# Side-chain swaps in a minibinder for Mytilus C-type lectin 3

The target is C-type lectin 3 from Mytilus.

Target sequence: MSIATYSISLLVLSTLSVSLCQAGCPYTFKLHGDYCYRIFSKVRASWFEAKTYCNVAGGDLATIESKEEELYIESELRKEHGNVSAGTPENYWLDGSDILTEGEWRWMSEEGESRLITGYTRWAPGQPDNAGTQEHCLEIRYTFGVLWNDYQCQVQQNFICKSSNGFETGIIG

Starting binder: MKKKKYPKPFEFNPEELKKLKKLQKRQQKGPHGKNPEAQKEVDRFFDELAERQEKYEEKLRRLRQ

Structure prediction before any mutation:
Amino acid sequence: MSIATYSISLLVLSTLSVSLCQAGCPYTFKLHGDYCYRIFSKVRASWFEAKTYCNVAGGDLATIESKEEELYIESELRKEHGNVSAGTPENYWLDGSDILTEGEWRWMSEEGESRLITGYTRWAPGQPDNAGTQEHCLEIRYTFGVLWNDYQCQVQQNFICKSSNGFETGIIG
Amino acid sequence: MKKKKYPKPFEFNPEELKKLKKLQKRQQKGPHGKNPEAQKEVDRFFDELAERQEKYEEKLRRLRQ
Repeated sequence: MSIATYSISLLVLSTLSVSLCQAGCPYTFKLHGDYCYRIFSKVRASWFEAKTYCNVAGGDLATIESKEEELYIESELRKEHGNVSAGTPENYWLDGSDILTEGEWRWMSEEGESRLITGYTRWAPGQPDNAGTQEHCLEIRYTFGVLWNDYQCQVQQNFICKSSNGFETGIIG
Repeated sequence: MKKKKYPKPFEFNPEELKKLKKLQKRQQKGPHGKNPEAQKEVDRFFDELAERQEKYEEKLRRLRQ
């Protein structure tokens, strides 16, 4: 009697837990709007490594395609770092690059076609300028007030991952 | 005078890259592109990586003092 009752109760608790956890974000990603975000502030990587890390985590390097999205990201970075002072700069890789064609900045897809960055941008004044001819990757410079900059892709920095919300496909299994 | 050599804390090891590719494939094979067991391994990997990088940075800070 008790063993069978125990097994049924454990099974019910397991299914309830799974049902309650179907937000559609990969583990440790935070849902905001239609997308999931994960800020990697304790792991540093080159731009190429960051793409691989984001893919393994369940997403890709983040794009920022609207002012609302930028404000969300800025808010999360300010929670992480607080007010910016004379401390060490905290910079973050995004998915942008002009490595395919210099001067043409694109959001880079993992397996699909890249696409030109049009519409919303937040470049720091005078950027991108490809200083030193090796700056082909898009970063957020937190000390610039969360503005975009082009930078050397091999520099190891923090990074932000983004994933689509899983609601579109349904999560029943 | 020889420069002090520090190990590169973030360089991909070929075996680690191979493991990461396998984890990515396992994660993608789950129902609707999700695999909870593979996700646990991914999370452990990042936790361990963060710990290694923090220890390396602490070592550098002590050497600079």

All structures and changes in binding described here are computed predictions, not measurements.

## The two binder helices

Round 1 makes the swap A50G in the starting binder, which is the first template; a variant replaces the template only when predicted to bind better. A50, in the second helix, just grazes target K42 and V43. With A50G, predicted binding goes down. The variant cannot be placed reliably on the target, perhaps because glycine removes a small contact and loosens the helix.

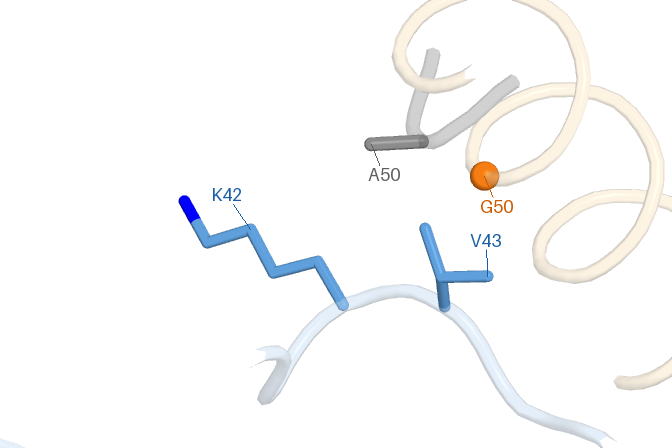
A50G beside target K42 and V43, with the old side chain gray, the new one orange and target residues blue. Dashes in these pictures mark polar contacts in a single prediction; the discussion ignores those that don't recur across predictions.

Round 2 tries Q24L in the first helix, where the glutamine rests against target N55. For this variant, predicted affinity falls sharply relative to the template. No dependable bound structure emerges. Leucine cannot hydrogen-bond through its side chain and may suit this partly polar edge poorly.

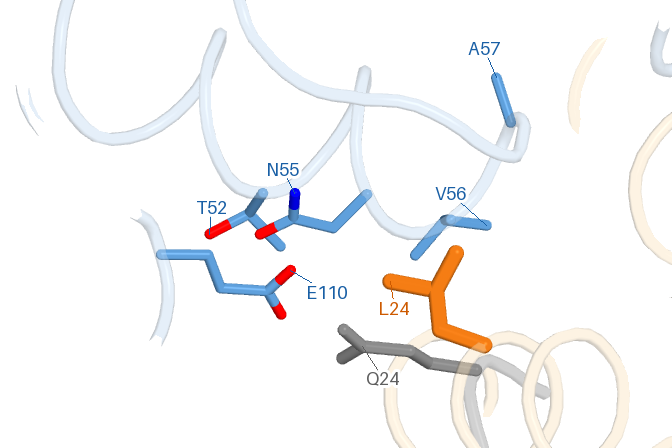
Q24L laid onto the template's pose, near target T52, N55, V56, A57 and E110.

Round 3 combines Q39E, D43E and R64E in the second helix. Q39 lies against target Y27, D43 brushes target T28, and R64 makes no lasting contact. The result is a better predicted binder, which becomes the template. The binder repositions, with E39 still on target Y27, E64 still free, and E43 now touching target Y27 and T28 and forming a salt bridge with target R38. Glutamate's extra methylene plausibly supplies reach that aspartate lacks, although no swap is tested alone.

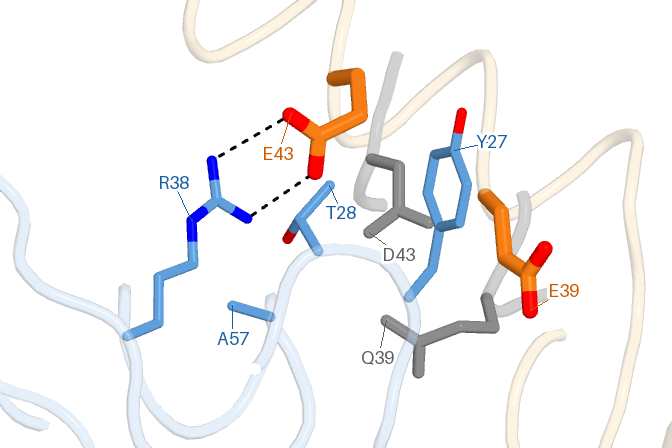
D43E and Q39E with target Y27, T28, R38 and A57.

Round 4 introduces K40R at a second-helix position with no persistent hold on the target. Relative to the template, K40R makes a poorer predicted binder. The arginine finds no partner either, but the binder moves: its L17 meets target T52 and its L20 leaves target Y53. Any cost appears indirect, and the contacts do not show why the movement occurs.

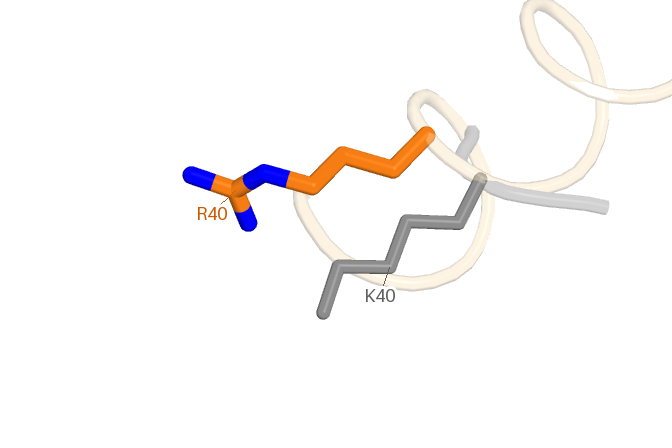
K40R, with no target residue close enough to draw.

## Around target Y27, R38, K42 and V56

Round 5 joins L17E, E43Q and A50N. Binder L17 skims target T52, E43 contacts target Y27, T28 and R38, and A50 now sits against target K42. The change is predicted to hurt binding badly, and the bound arrangement becomes uncertain. Glutamine keeps the length of glutamate but lacks the charge for a salt bridge. That is one candidate cause, alongside a new charge at 17 and added bulk at 50.

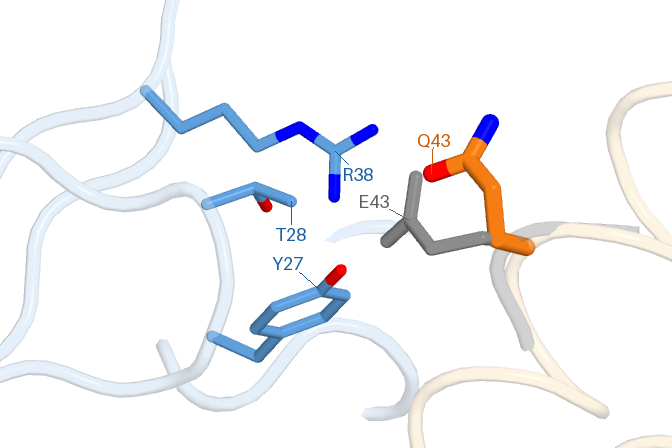
E43Q laid onto the template's pose, with target Y27, T28 and R38.

Round 6 tests F10M, Q28R and E39V. Binder F10, in a loop, hydrogen-bonds through its backbone to target Q156, Q28 has no regular partner, and E39 leans on target Y27. With these swaps, the binder is likely poorer than the template. M10 keeps the backbone bond, which needs no particular side chain, V39 still meets target Y27, and R28 stays free. The binder resettles and its E43 loses target T28. Valine's low helix propensity could contribute, but the three effects cannot be separated.

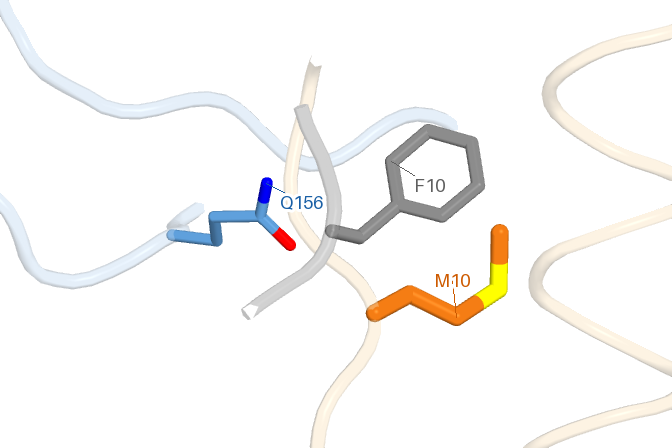
F10M next to target Q156.

Round 7 returns to A50G, now in the template where the alanine rests on target K42. Predicted binding goes down here too. Glycine only grazes target K42 and V43, and in the altered pose binder F46 loses target A57. The same result in two backgrounds suggests that alanine's methyl group matters, for contact, helix stability or both.

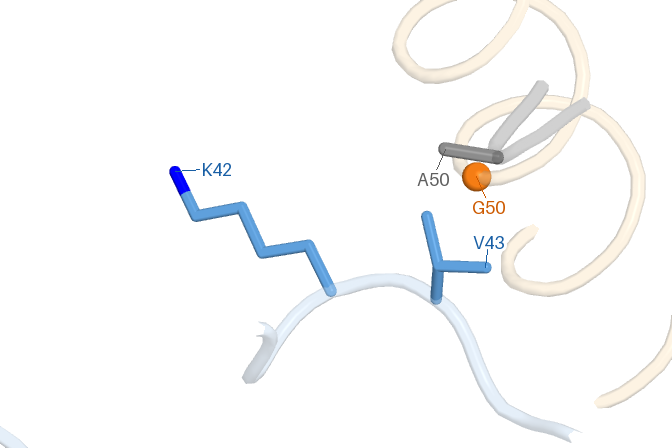
A50G with target K42 and V43.

Round 8 makes Q28H, E39M and E43A. Binder Q28 is unengaged, while both glutamates touch target Y27 and E43 also reaches target T28 and R38. For this variant, predicted affinity falls far below the template's, and no trustworthy complex is obtained. Two negative charges disappear, and alanine is too short to replace the contacts of E43. Either loss could be responsible, and the histidine cannot be ruled out.

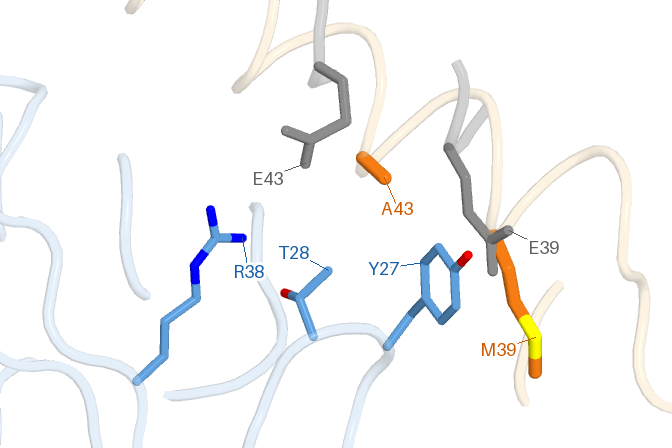
E43A and E39M with target Y27, T28 and R38.

Round 9 tries V42K, replacing a second-helix valine that sits against target V56. The outcome is a much worse predicted binder. The lysine still touches target V56 and even hydrogen-bonds to its backbone, while the binder changes position. One new bond probably does not repay the cost of putting a long, charged side chain into a snug hydrophobic contact.

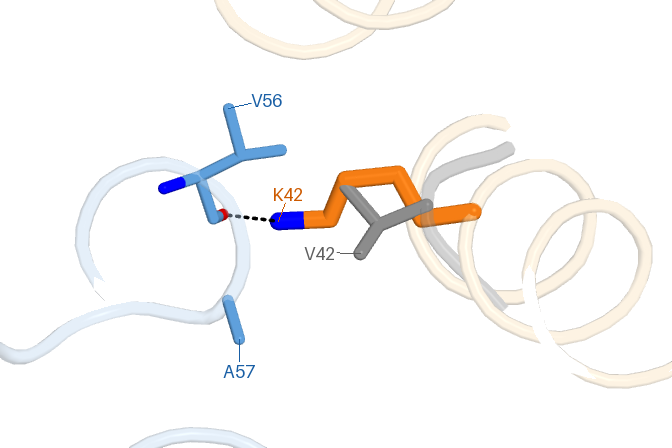
V42K beside target V56 and A57.

Round 10 combines E11G, E43K and A50K. Binder E11 lightly touches target E49, E43 pairs with target R38 beside Y27 and T28, and A50 contacts target K42. Relative to the template, these swaps make a far poorer predicted binder, with no well-defined position on the target. The new lysines would face target R38 and K42, so repulsion is a reasonable explanation. The glycine may also loosen the binder's loop.

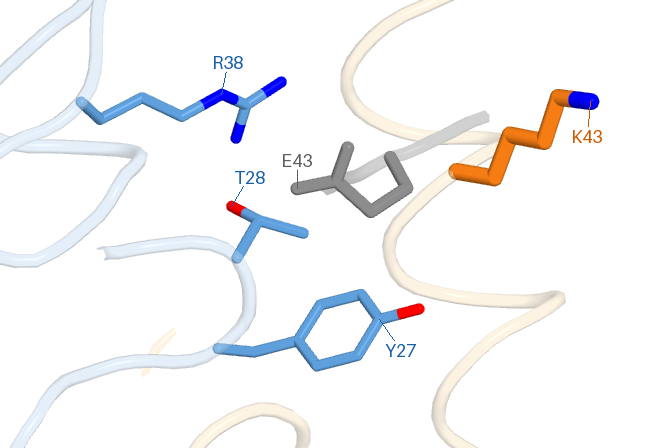
E43K with target Y27, T28 and R38.

## Around target Y53 and the binder's loops

Round 11 applies E39R, F45Y and L49K. Binder E39 touches target Y27, F45 lies on target Y53, and L49 spans target V43 and Y53. The change is predicted to hurt binding severely, leaving the complex unresolved. It brings a hydroxyl and a charge into a hydrophobic cluster, where shedding their water would be costly. It also reverses the charge at 39, so no single swap can be blamed.

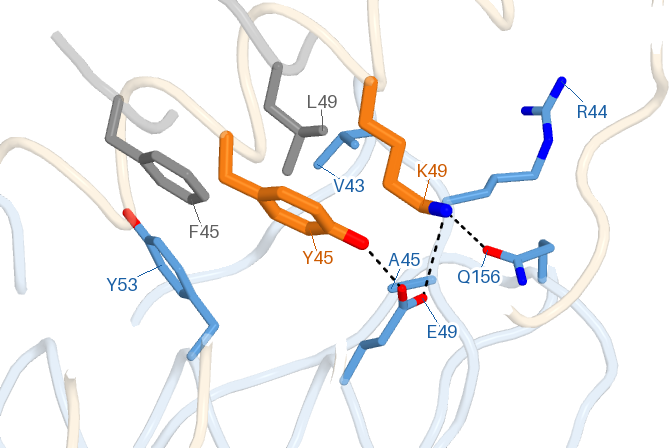
L49K and F45Y among target V43, R44, A45, E49, Y53 and Q156.

Round 12 changes only the leucine lying against target V43 and Y53, with L49Q. This binder is likely much poorer than the template. The glutamine makes only glancing contact with both residues. As the binder moves, its Q27 meets target Y27 and its E43 leaves that ring. Since the swap stands alone, it gives good reason to infer that position 49 needs a nonpolar side chain.

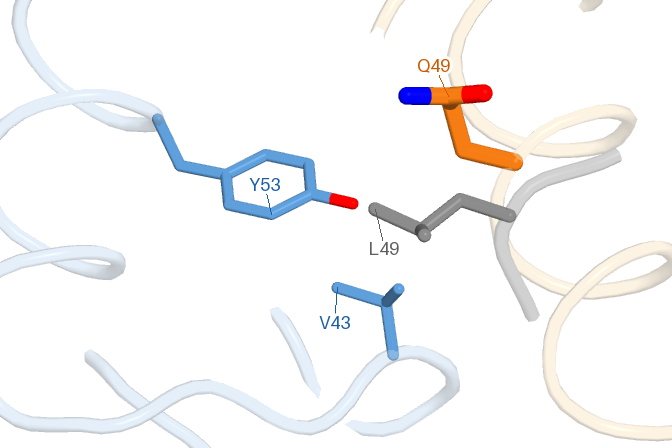
L49Q with target V43 and Y53.

Round 13 tests F12Q, Q24R and H32R. Binder F12 rests on target E49 and Y53, Q24 touches target N55 and V56, and H32 has no stable contact. Predicted binding stays about level, so the template is retained. In a somewhat different pose, Q12 and R24 keep those partners and add hydrogen bonds to target Y53 and the backbone of target N55, respectively, while R32 stays free. Long polar side chains seem tolerated at these sites, though gains and losses may cancel.

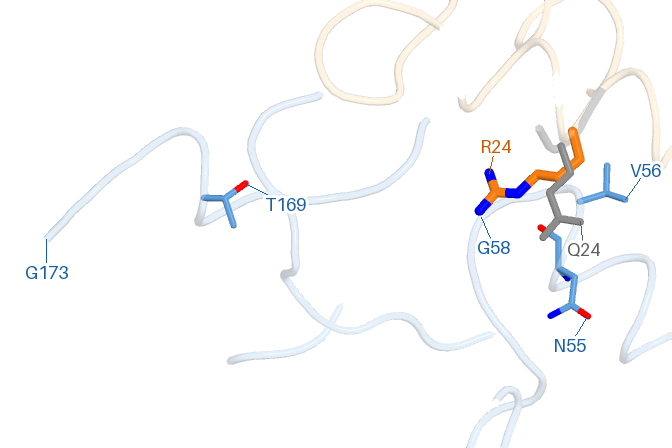
Q24R with target N55, V56, G58, T169 and G173.

Round 14 makes G33S in the loop between the helices, where the glycine does not engage the target. For this variant, predicted affinity falls. Serine makes no lasting contact either, yet the binder reorients: its A50 gains target V43, its E43 loses target Y27 and its F45 loses target Y53. Glycine may permit a turn geometry that serine disfavors, influencing how the helices are presented.

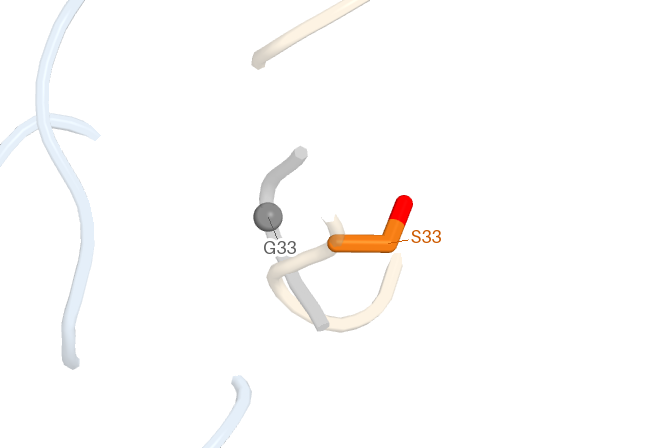
G33S with the template laid onto the variant's pose, and no target residue close enough to draw.

Round 15 tries F12L, at the loop phenylalanine that contacts target E49 and Y53. The result is a far better predicted binder and the new template. Leucine itself only brushes target Y53, but the binder reseats. Its L20 and Q24 gain target T52 and its F46 gains target V43, while L20 gives up target V56 and F46 gives up target A57. Removing the ring may let the helices settle more favorably. Size alone seems insufficient, since the smaller glutamine brought no net gain in round 13, albeit with two other swaps.

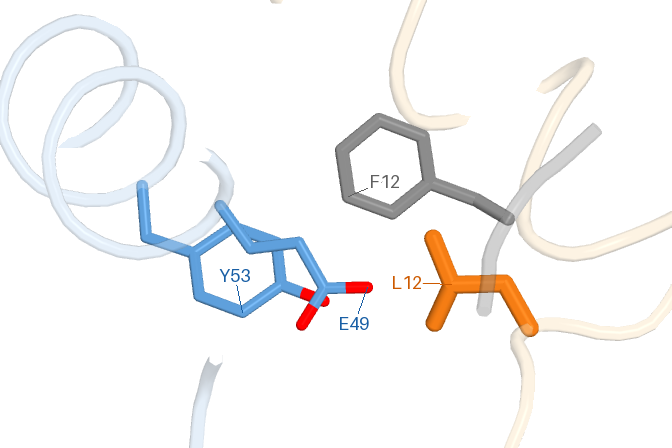
F12L beside target E49 and Y53.

## Target R44 and the margins of the interface

Round 16 combines F45I, Q53Y and E57S. Binder F45 contacts target Y53, Q53 lies along target R44 and hydrogen-bonds to its backbone, and E57 forms a salt bridge with the same arginine. Relative to the template, the swaps make a much poorer predicted binder whose placement is unreliable. They remove an aromatic ring at 45 and both polar partners of target R44, and any of these losses could matter.

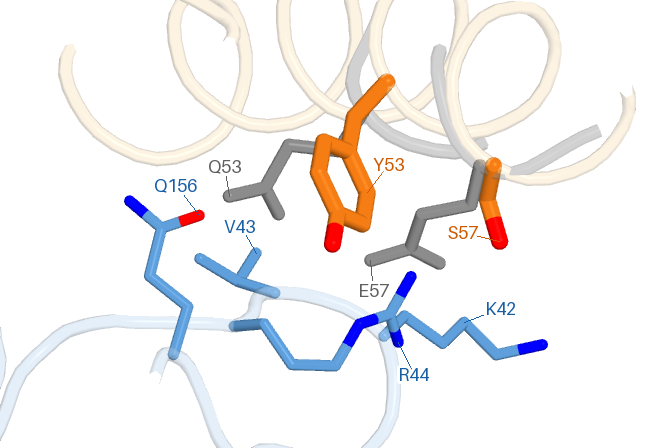
Q53Y and E57S laid onto the template's pose, near target K42, V43, R44 and Q156.

Round 17 makes K18R, Q24L and K25R in the first helix. Neither lysine holds the target, while Q24 now touches target T52 and V56. The change is predicted to hurt binding greatly, and no convincing complex results. The two arginines preserve charge, and Q24L alone was similarly costly in round 2, so the leucine is the leading suspect.

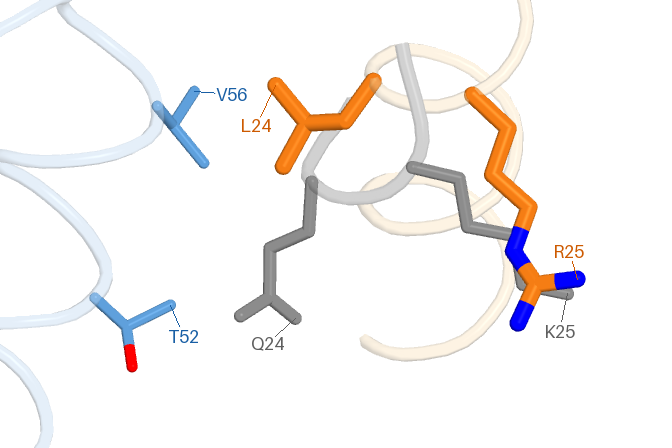
Q24L and K25R laid onto the template's pose, with target T52 and V56.

Round 18 introduces H32I at a position in the connecting loop that has no regular target partner. The variant is likely on par with the template and is not carried forward. Isoleucine also stays clear of the target, and the only contact lost is between binder Q24 and target V56. Together with H32R in round 13, this suggests a permissive position.

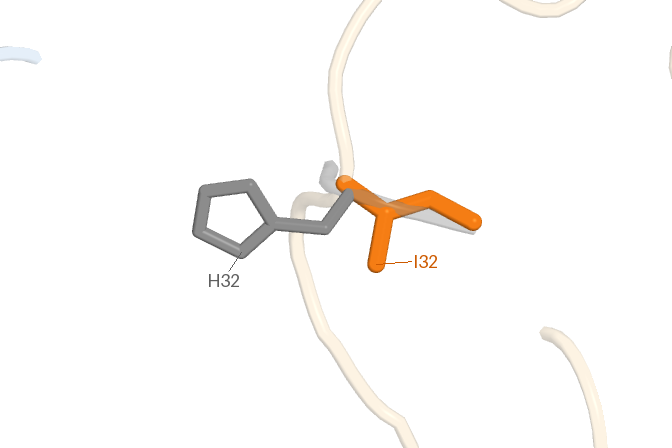
H32I, with no target residue close enough to draw.

Round 19 tests P9T, L17Q and K21D, none of whose original residues keeps a contact in this template. Predicted binding stays about the same, and the template is unchanged. T9 grazes target Q156, while Q17 and D21 remain free. Binder Q27 gains target N55 and F46 gains target V56, but F46 and L49 both lose target V43. These exchanges may roughly balance.

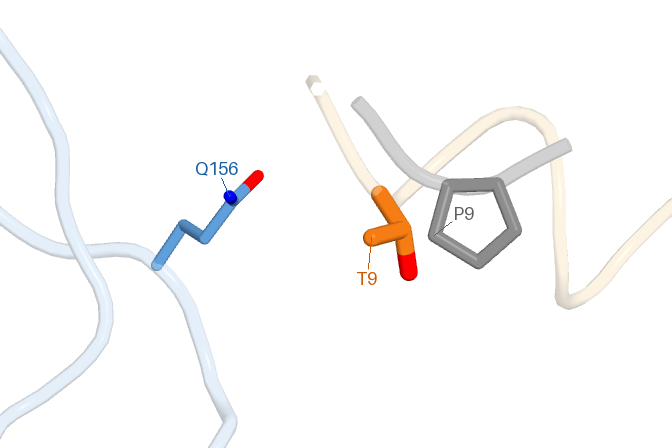
P9T near target Q156.

## The interface as a whole

The best design is the round 15 template, carrying F12L, Q39E, D43E and R64E. It is predicted to bind far better than the starting binder, and its modelled interface is well defined.

Final binder: MKKKKYPKPFELNPEELKKLKKLQKRQQKGPHGKNPEAEKEVERFFDELAERQEKYEEKLRRLEQ

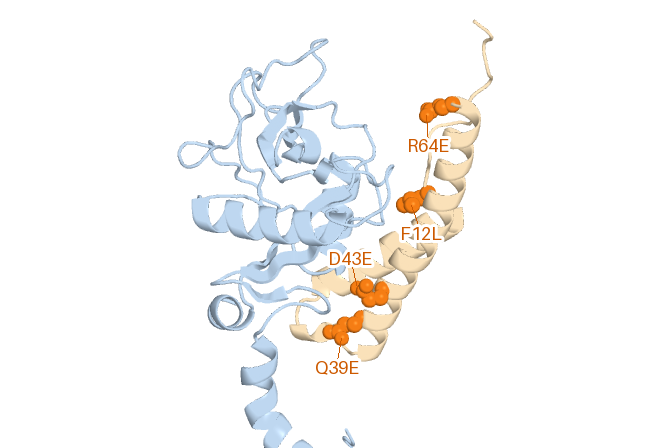
The final complex, with the target pale blue, the binder pale orange and side chains that differ from the start as orange spheres.

The predictions favor a hydrophobic center over target F40, V43, Y53 and V56, supplied by binder L20, L23, V42, F45, F46 and L49. Single swaps support keeping 42 and 49 nonpolar, while the case for the others rests mainly on their contacts. Nearby, leucine is preferred to phenylalanine at binder position 12, and alanine to glycine at 50.

Around this center, the predictions favor acidic and polar partners. Binder E43 pairs with target R38 and shares target Y27 with E39, while binder Q53 and E57 hold target R44. These preferences are less certain because they come from combined swaps. Binder position 24 suits a long polar residue such as glutamine, and the backbone at position 10 bonds to target Q156.

The predictions argue against charged or polar side chains in the hydrophobic center, leucine at binder position 24 and, more tentatively, lysines facing target R38 and K42. Positions away from the target also need care: binder 32 tolerates substitution, but G33 and K40 are best left as they are.